# Antibody mutations against a Cyanophyceae RCK C-terminal domain-containing protein

Target, an RCK C-terminal domain-containing protein from Cyanophyceae: MLGRSLADLARDPRFPQGTLIIGYQAHPHEDLIIPNGSTILEQGSTILAVTKPHLVRQLIDFFTWQYPTA

Starting antibody Fv, numbered sequentially along each chain: VH: QVQLQESGPGLVAPSQSLSITCTVSGFSLSKYVLNWVRQPPGKGLEWLGMIFPLGTTEYNSALKSRLSISKDNSKSQVFLKMNSLHTDDTARYYCARSDNQPILYWGQGTTLTVSS VL: DIVLTQSPASLSASVGETVTITCRASGNIYNYLAWYQQKQGKSPQLLVYYANKLADGVPSRFSGSGSGTQYSLKINSLQPEDFGSYYCQHFYSPPLTFGGGTKLEIK

A model of the two together, with the target as the first chain:
Amino acid sequence: MLGRSLADLARDPRFPQGTLIIGYQAHPHEDLIIPNGSTILEQGSTILAVTKPHLVRQLIDFFTWQYPTA
Amino acid sequence: QVQLQESGPGLVAPSQSLSITCTVSGFSLSKYVLNWVRQPPGKGLEWLGMIFPLGTTEYNSALKSRLSISKDNSKSQVFLKMNSLHTDDTARYYCARSDNQPILYWGQGTTLTVSS
Amino acid sequence: DIVLTQSPASLSASVGETVTITCRASGNIYNYLAWYQQKQGKSPQLLVYYANKLADGVPSRFSGSGSGTQYSLKINSLQPEDFGSYYCQHFYSPPLTFGGGTKLEIK
């Protein structure tokens, strides 16, 4: 699956407003970076996010749809 | 074996409400997206909405004000509710499971007739 | 919302012919497109997903192609069991709309 940029994902109406993606790690052996709007979020990567407790389920469901696993 | 089976009232009067139940077996509702799709007699497929593993829902934009999708994971049941029925809501209603986004498993569907 | 426009709405063809059905999206859907076959009185069945991948058990005479906003389903050497209705659906972003359908009839 080709990834989407952070800016593109943030414009998706289903992305929970009030959520910040503050870290991104493409592979387990790489450094965690601070992403920007042009950062491509690939399947199998790790993200670090801050959001409100009541939005956590929506955020997980959003990313599960974008990056489905077997 | 993955199975989905819809059950509903069959015949309902206009302005009343519809409640259809999808009972699933062979998989957990906590792990898969479930869709509702309808098909009026002799016409095409219309996506109604879906419910995600953790309970997030999405709806057909034109029908959103009349639709509610919910589920009970412990009973392996997904529910479709539709208010303010019209004769145009006469259709076969399917529940269906997505696998990595495309729909792979469909129930047989249940027919709803909306008539005076 | 992404609208899918399927054409033709109906098609008559003979056994052994090759037919092509098209699906046009109102915006880029990035190959997040499926094709379904529905025989009269039955539930739909998945034929193609991600624009060009054949679902398990689907005969190789079926193929999907396209990108961006234009997608096609091709059926080579039609068989009697291929007659029925065909639908495209996108799964790029909700609502996951279907095309209007194509009814394929024997000539």
């Amino acid at each position: 699956m080709l990834g989407r940029s952070l800016a593109d994902l943030a414009r998706d109406p289903r992305f929970p407003q009030g959520t910040l993606i503050i870290g991104y790690q493409a592979h387990p052996h790489e450094d965690l970076i601070i992403p920007n709007g042009s950062t491509i979020l690939e399947q199998g990567s790790t993200i670090l996010a801050v959001t409100k407790p009541h939005l956590v389920r929506q955020l997980i469901d959003f990313f599960t749809w974008q990056y489905p696993t077997a | 074996q993955v199975q989905l089976q819809e059950s509903g009232p069959g015949l309902v009067a206009p302005s009343q409400s519809l409640s259809i139940t999808c009972t699933v077996s062979g998989f957990s509702l906590s792990k898969y997206v479930l869709n509702w799709v309808r098909q009026p007699p002799g016409k095409g497929l219309e996506w109604l909405g879906m419910i995600f593993p953790l309970g997030t829902t999405e709806y057909n934009s034109a029908l959103k004000s009349r639709l509610s999708i919910s589920k009970d994971n412990s009973k392996s049941q997904v529910f479709l509710k539709m208010n303010s029925l019209h004769t145009d809501d006469t259709a076969r209603y399917y529940c269906a499971r997505s696998d990595n986004q495309p729909i792979l498993y469909w129930g047989q569907g249940t027919t709803l007739t909306v008539s005076s | 919302d992404i609208v899918l426009t399927q054409s033709p709405a109906s098609l008559s063809a003979s056994v052994g012919e090759t037919v092509t059905i098209t699906c046009r999206a109102s915006g880029n859907i990035y190959n997040y497109l499926a094709w379904y076959q529905q025989k009269q009185g039955k539930s739909p069945q998945l034929l193609v997903y991600y624009a060009n991948k054949l679902a398990d058990g689907v005969p190789s005479r079926f193929s999907g192609s396209g990108s961006g906003t234009q997608y096609s389903l091709k059926i080579n050497s039609l068989q009697p069991e291929d007659f029925g209705s065909y639908y495209c659906q996108h799964f790029y972003s909700p609502p996951l709309t279907f095309g209007g359908g194509t009814k394929l009839e024997i000539k």

All structures and binding outcomes here are computational predictions, not assay results.

## Design 1: heavy-chain Glu58 to Asp and Gln101 to Arg

The modelled interface improves, and this design becomes the parent, the best so far, on which further mutations are made. In CDR-H3, Arg101 keeps glutamine's packing and hydrogen bond to the backbone of target Trp65, while also reaching target Pro68. The shorter Asp58 in CDR-H2 loosens contact with target Arg14. Arginine's reach may help, but the two effects cannot be separated.

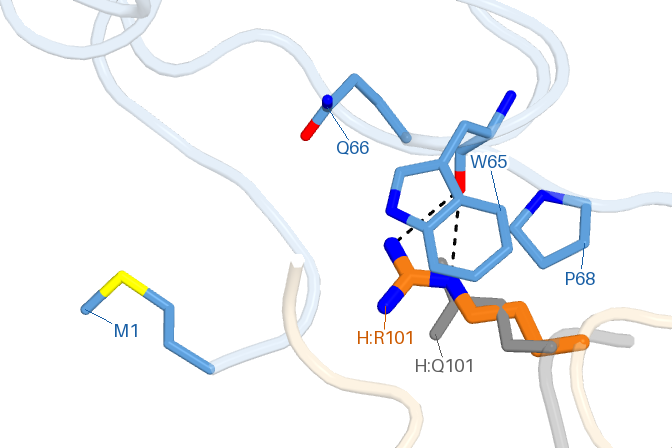
Heavy-chain Gln101 to Arg, with the old side chain gray, the new one orange, and target Met1, Trp65, Gln66 and Pro68 blue. Here and below, any dashes link polar atoms that lie close in one sampled model; the discussion ignores those that don't recur across predictions.

## Design 2: light-chain Phe91 to Tyr and Leu96 to Tyr

This CDR-L3 pair underperforms in silico and is dropped. In the parent, Leu96 lies against target Trp65 and Phe91 grazes it. The variant has no reliable binding pose, so crowding of the tryptophan by bulkier, more polar side chains is only a possibility.

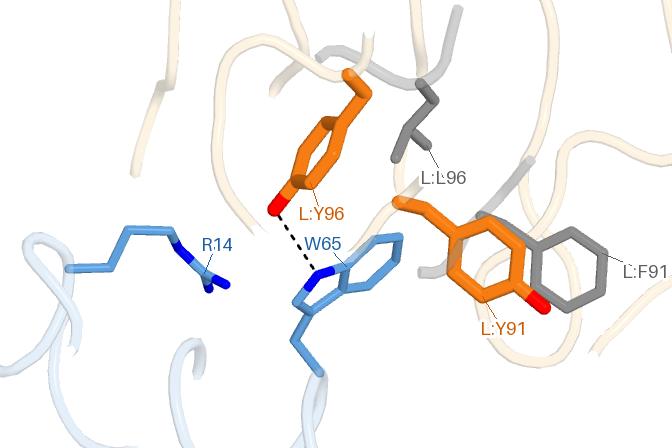
Light-chain Phe91 to Tyr and Leu96 to Tyr, with target Arg14 and Trp65.

## Design 3: light-chain Tyr32 to Phe

The prediction is essentially unchanged, and the parent stays. Tyr32 in CDR-L1 only brushes target Met1 and Leu2. Phenylalanine, lacking the hydroxyl, settles against Met1, as does light-chain Tyr50, but this extra packing brings no clear benefit.

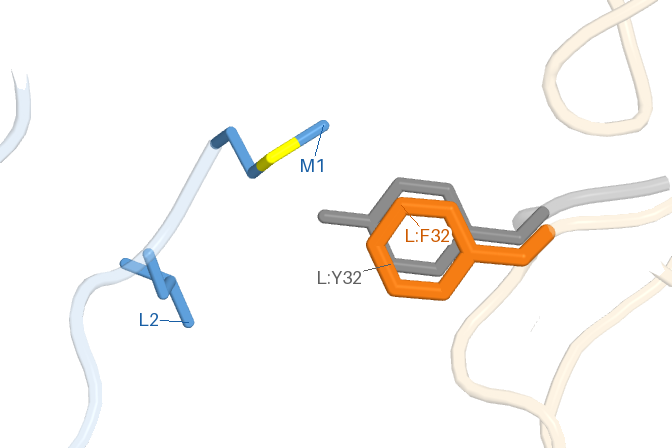
Light-chain Tyr32 to Phe, with target Met1 and Leu2.

## Design 4: heavy-chain Asp58 to Asn and Arg101 to Tyr

The modelled interface deteriorates sharply, so neither mutation is kept. Asp58 loses its negative charge near target Arg14, and a rigid ring replaces the flexible arginine that lay along target Trp65 and Pro68. No trustworthy pose emerges to show which matters more.

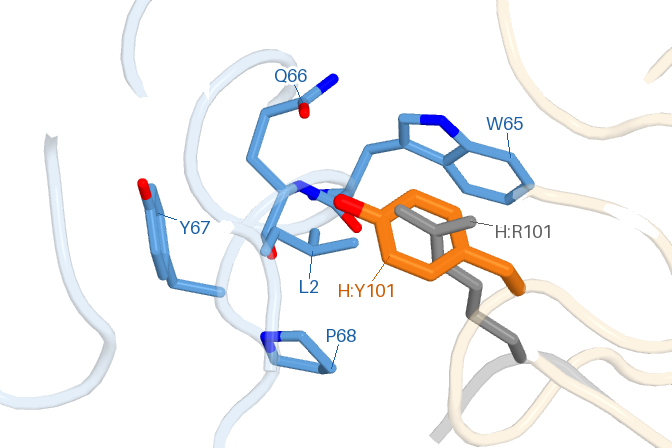
Heavy-chain Arg101 to Tyr, with target Leu2, Trp65, Gln66, Tyr67 and Pro68.

## Design 5: heavy-chain Thr56 to Asn and Arg101 to Met

The pair comes out far behind in the prediction and is discarded. Thr56 in CDR-H2 had hydrogen-bonded to target Asp61 through both backbone and side chain. Methionine offers length at 101 but cannot donate a side-chain hydrogen bond. Either change could disturb a polar anchor, although the pose is too uncertain to tell.

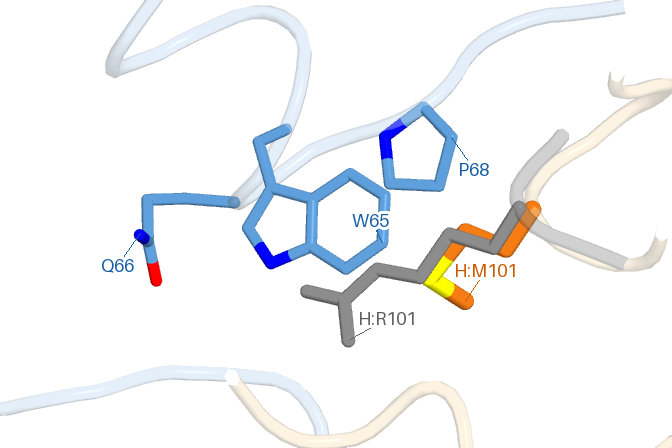
Heavy-chain Arg101 to Met, laid onto the parent's pose, with target Trp65, Gln66 and Pro68.

## Design 6: heavy-chain Asn100 to Arg

This mutation is predicted to improve binding greatly and gives the new parent. Asn100 in CDR-H3 touched target Pro68 and Thr69, hydrogen-bonding to the latter's backbone. Arg100 extends the packing to target Ala70 and exchanges that bond for a backbone-to-backbone one with Ala70. Heavy-chain Tyr32 and Pro53 also gain contacts, with target Ala70 and Thr64 respectively. The longer side chain appears to help secure the target's tail.

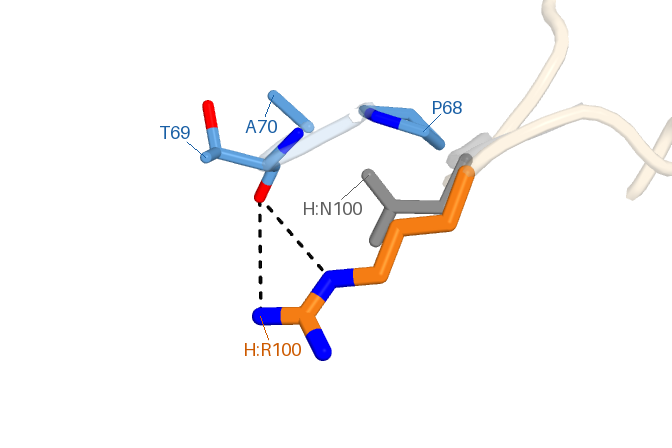
Heavy-chain Asn100 to Arg, with target Pro68, Thr69 and Ala70.

## Design 7: heavy-chain Gly55 to Asp and light-chain Pro94 to Val

The predicted effect is strongly negative, and the parent is retained. Gly55's backbone had bonded to target Asp61, whereas aspartate hardly meets it, plausibly because like charges repel. Val94 loses proline's contacts with target Arg14 and Trp65. The pose shifts, and new contacts elsewhere come with heavy-chain Arg100 releasing target Thr69 and Ala70.

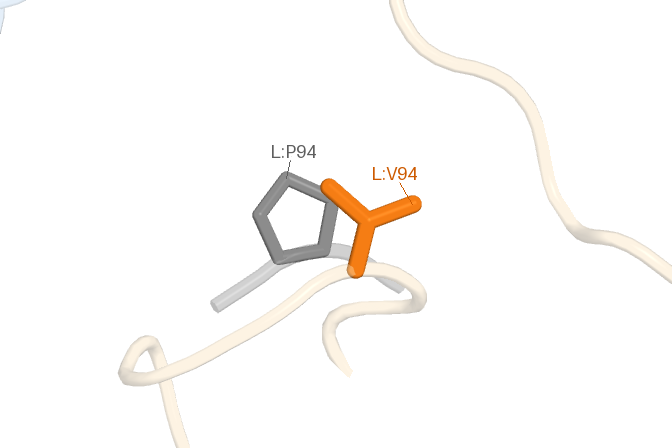
Light-chain Pro94 to Val, with the parent laid onto the new pose and no target residue near enough to draw.

## Design 8: heavy-chain Arg101 to Asn

Asparagine underperforms by a wide margin in silico, so arginine stays. Asn101 preserves the packing and hydrogen bond at target Trp65 but misses target Met1, which Arg101 reaches in this parent. Neighbouring heavy-chain Arg100 also loses target Thr69 and its bond to Ala70. Bonding to Trp65 thus seems insufficient, and arginine may also steady the loop.

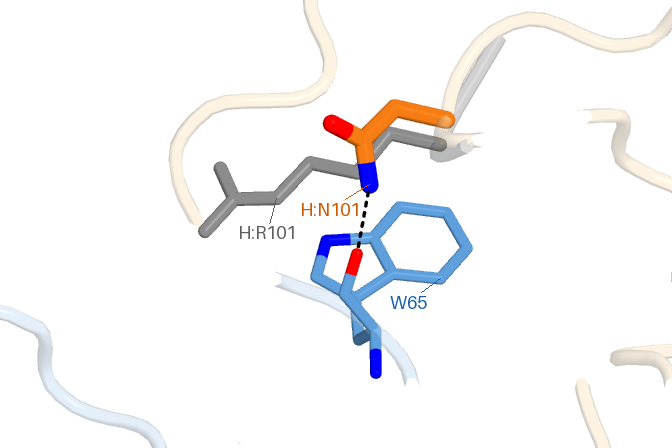
Heavy-chain Arg101 to Asn, with the parent laid onto the new pose beside target Trp65.

## Design 9: heavy-chain Phe52 to Val

Valine is predicted to impair binding severely and is rejected. The CDR-H2 phenylalanine rests against both target Asp61 and Trp65. A small, branched side chain probably cannot span that surface, and the variant finds no dependable pose.

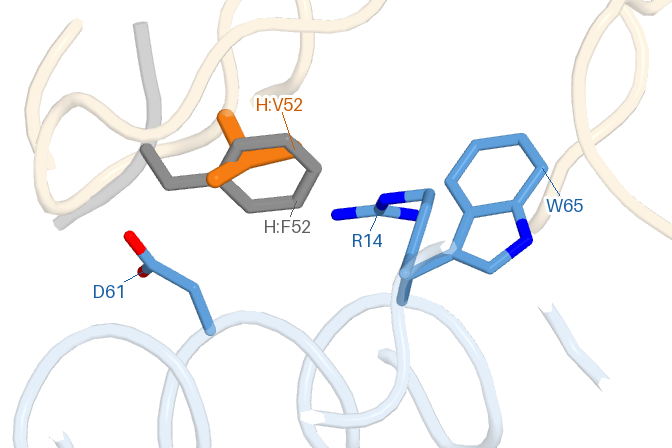
Heavy-chain Phe52 to Val, with target Arg14, Asp61 and Trp65.

## Design 10: light-chain Ser93 to Asp

The design comes out ahead in the prediction and becomes the parent. Ser93 in CDR-L3 scarcely reached target Trp65. Asp93 sits near the like-charged target Asp12, and light-chain Pro94 loses its packing against Trp65. These contacts do not explain the gain.

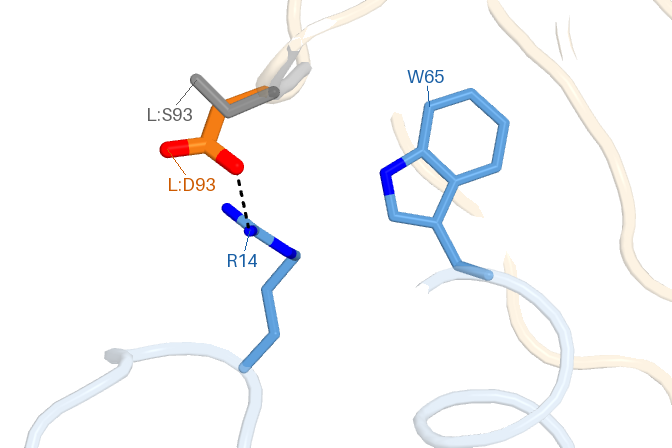
Light-chain Ser93 to Asp, with target Arg14 and Trp65.

## Design 11: heavy-chain Asp58 to Tyr and Arg100 to Ser

The predicted effect is negative, and both mutations are set aside. Tyr58 makes fuller contact with target Arg14 than aspartate did. Ser100, however, retreats to an asparagine-like arrangement, touching target Pro68 and bonding to Thr69's backbone without reaching Ala70. The supporting contacts of heavy-chain Tyr32 and Pro53 vanish too, which may outweigh any benefit at 58.

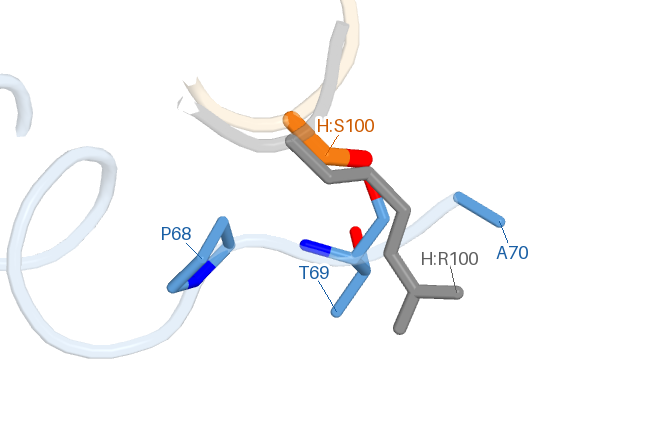
Heavy-chain Arg100 to Ser, with target Pro68, Thr69 and Ala70.

## Design 12: heavy-chain Arg100 to Tyr and light-chain Tyr32 to Glu

Together these are predicted to impair binding greatly, and the parent stands. Of arginine's contacts along the target's tail, Tyr100 keeps only Pro68. Glu32 finds no stable partner near the hydrophobic target Met1 and Leu2, and light-chain Tyr50 loses Met1. Loosening both ends of the target chain at once may account for the size of the drop.

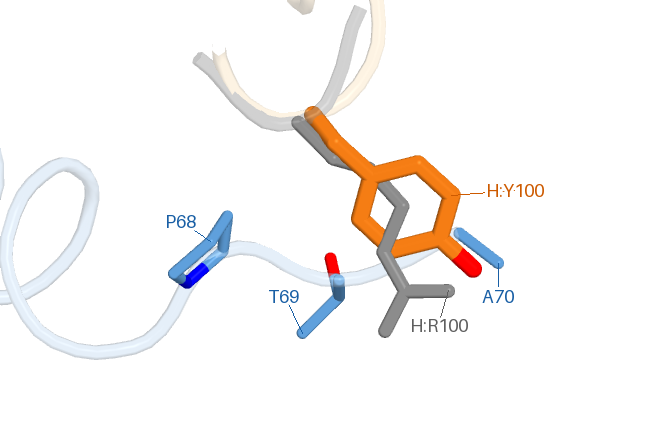
Heavy-chain Arg100 to Tyr, with target Pro68, Thr69 and Ala70.

## Design 13: heavy-chain Leu54 to Asn and light-chain Tyr92 to Ile

This design falls far behind in the prediction and is abandoned. Leu54 in CDR-H2 had nestled against target Arg57, Ile60 and Asp61, a helical surface that a small polar residue may cover poorly. Tyr92 in CDR-L3 had bonded through its backbone to target Trp65. Without a credible pose, neither mutation can be singled out.

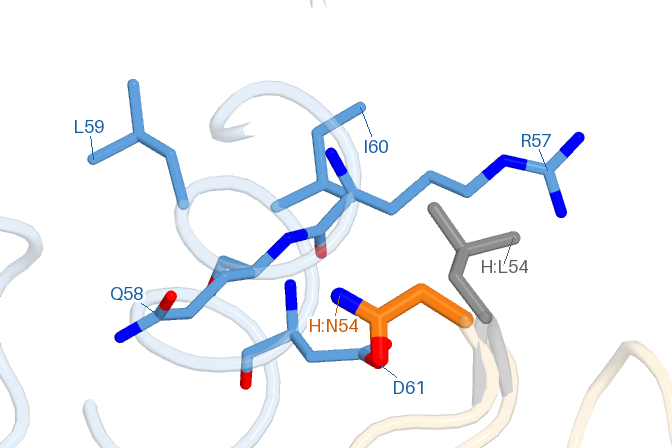
Heavy-chain Leu54 to Asn, laid onto the parent's pose, with target Arg57 through Asp61.

## Design 14: heavy-chain Arg100 to Met

The modelled interface deteriorates, so Arg100 remains. Methionine still lies along target Pro68, Thr69 and Ala70, but the backbone bond to Ala70 disappears, as does heavy-chain Tyr32's contact there. Length alone is apparently not enough: arginine's charged tip may help position the two backbones.

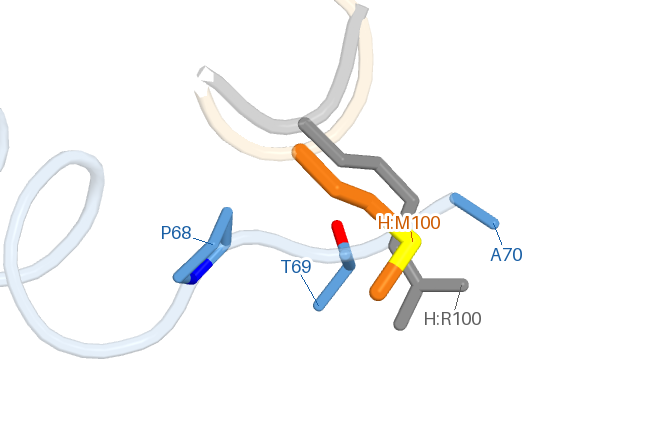
Heavy-chain Arg100 to Met, with target Pro68, Thr69 and Ala70.

## Design 15: heavy-chain Asp99 to Glu and light-chain Leu96 to Val

This pair outperforms the parent in silico and replaces it. Glu99 in CDR-H3 only skims target Ala70, as aspartate did, and Val96 keeps leucine's contact with target Trp65. The gains lie elsewhere: light-chain Tyr32 bonds to the backbone of target Leu2, and light-chain Pro94 regains Trp65. The smaller valine might let CDR-L3 settle closer, but neither mutation is tested alone.

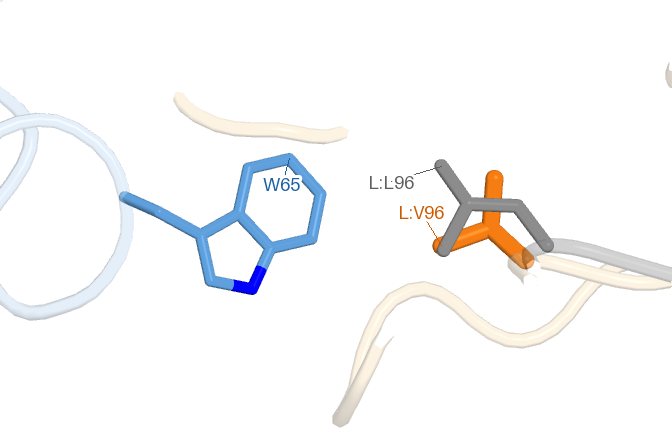
Light-chain Leu96 to Val, with target Trp65.

## Design 16: heavy-chain Tyr32 to Asn and light-chain Phe91 to Asp

The predicted effect is heavily negative, and neither is carried forward. Asn32 in CDR-H1 loses tyrosine's contact with target Ala70. Phe91 packs against target Trp65 in this parent, whereas Asp91 merely grazes target Arg14. The pose moves, breaking heavy-chain Arg100's bond to Ala70 and bringing heavy-chain Arg101 near the like-charged target Arg4. Small polar residues seem poor substitutes for at least one of these rings.

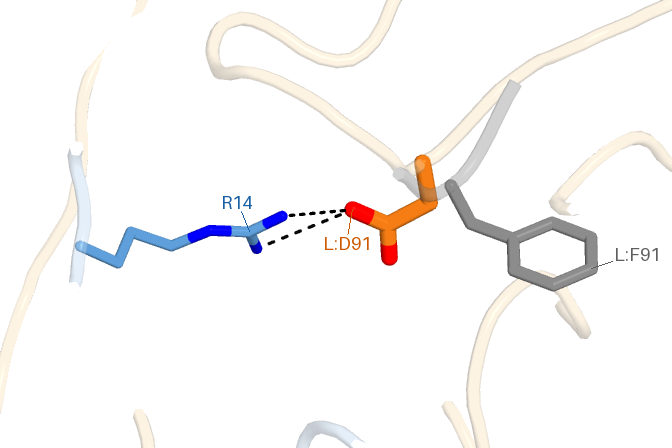
Light-chain Phe91 to Asp, with the parent laid onto the new pose beside target Arg14.

## Design 17: light-chain Pro94 to Trp

Tryptophan comes out far behind in the prediction, so proline stays. Both residues contact target Arg14 and Trp65 and bond through their backbone to Arg14, but light-chain Tyr92 now loses its backbone bond to Trp65. That only partly explains so large a drop; proline's rigidity may hold CDR-L3 in shape.

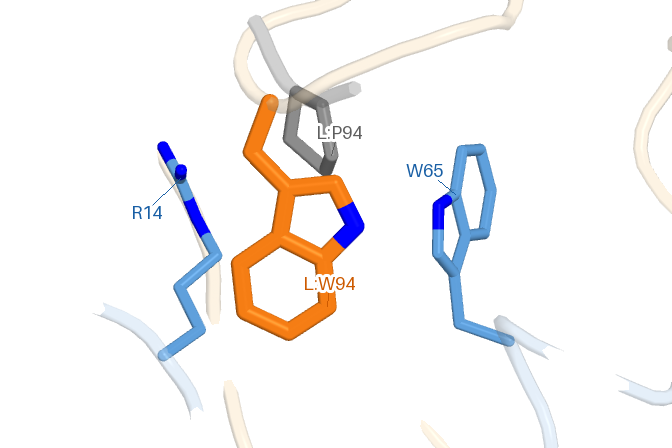
Light-chain Pro94 to Trp, with target Arg14 and Trp65.

## The final design

Design 15 is the best overall, with a confidently modelled interface and predicted binding far better than the start. It carries heavy-chain Glu58 to Asp, Asp99 to Glu, Asn100 to Arg and Gln101 to Arg, plus light-chain Ser93 to Asp and Leu96 to Val.

Final sequence: VH: QVQLQESGPGLVAPSQSLSITCTVSGFSLSKYVLNWVRQPPGKGLEWLGMIFPLGTTDYNSALKSRLSISKDNSKSQVFLKMNSLHTDDTARYYCARSERRPILYWGQGTTLTVSS VL: DIVLTQSPASLSASVGETVTITCRASGNIYNYLAWYQQKQGKSPQLLVYYANKLADGVPSRFSGSGSGTQYSLKINSLQPEDFGSYYCQHFYDPPVTFGGGTKLEIK

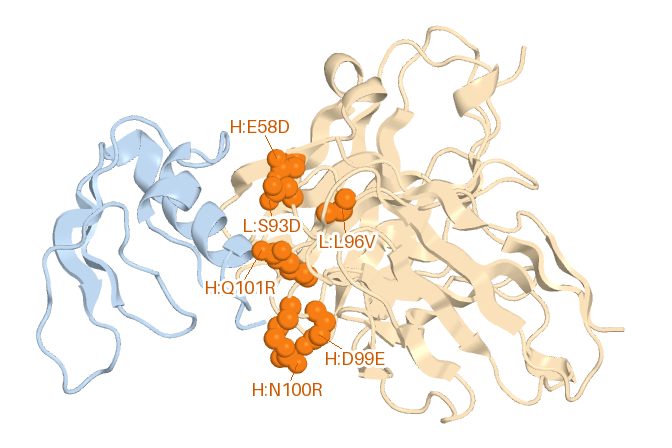
The final complex, with the target pale blue, the antibody pale orange and the side chains that differ from the start as orange spheres.

## What this target wants from a binder

The predictions favor a hydrophobic enclosure around target Trp65, formed by heavy-chain Met50 and Phe52 and light-chain Phe91, Pro94 and Val96. On the adjoining helical surface, they favor a nonpolar heavy-chain Leu54, with Gly55 and Thr56 offering hydrogen bonds to target Asp61. Heavy-chain Asp58 ends in a salt bridge with target Arg14, though its contribution is never isolated.

The clearest preference is for arginine at heavy-chain 100 and 101. Arg100 follows the target's tail to Ala70, supported by heavy-chain Tyr32, while Arg101 links target Trp65 and Met1. Aromatic light-chain residues at 32 and 50 also cover Met1. Aspartate is favored over serine at light-chain 93, for unclear reasons.

The predictions argue against replacing either arginine, shrinking heavy-chain Phe52 or exchanging light-chain Pro94 for tryptophan. With less certainty, because the mutations come in pairs, they also disfavor tyrosines at light-chain 91 and 96, an acid facing target Asp61, and polar replacements for the residues that supply hydrophobic packing.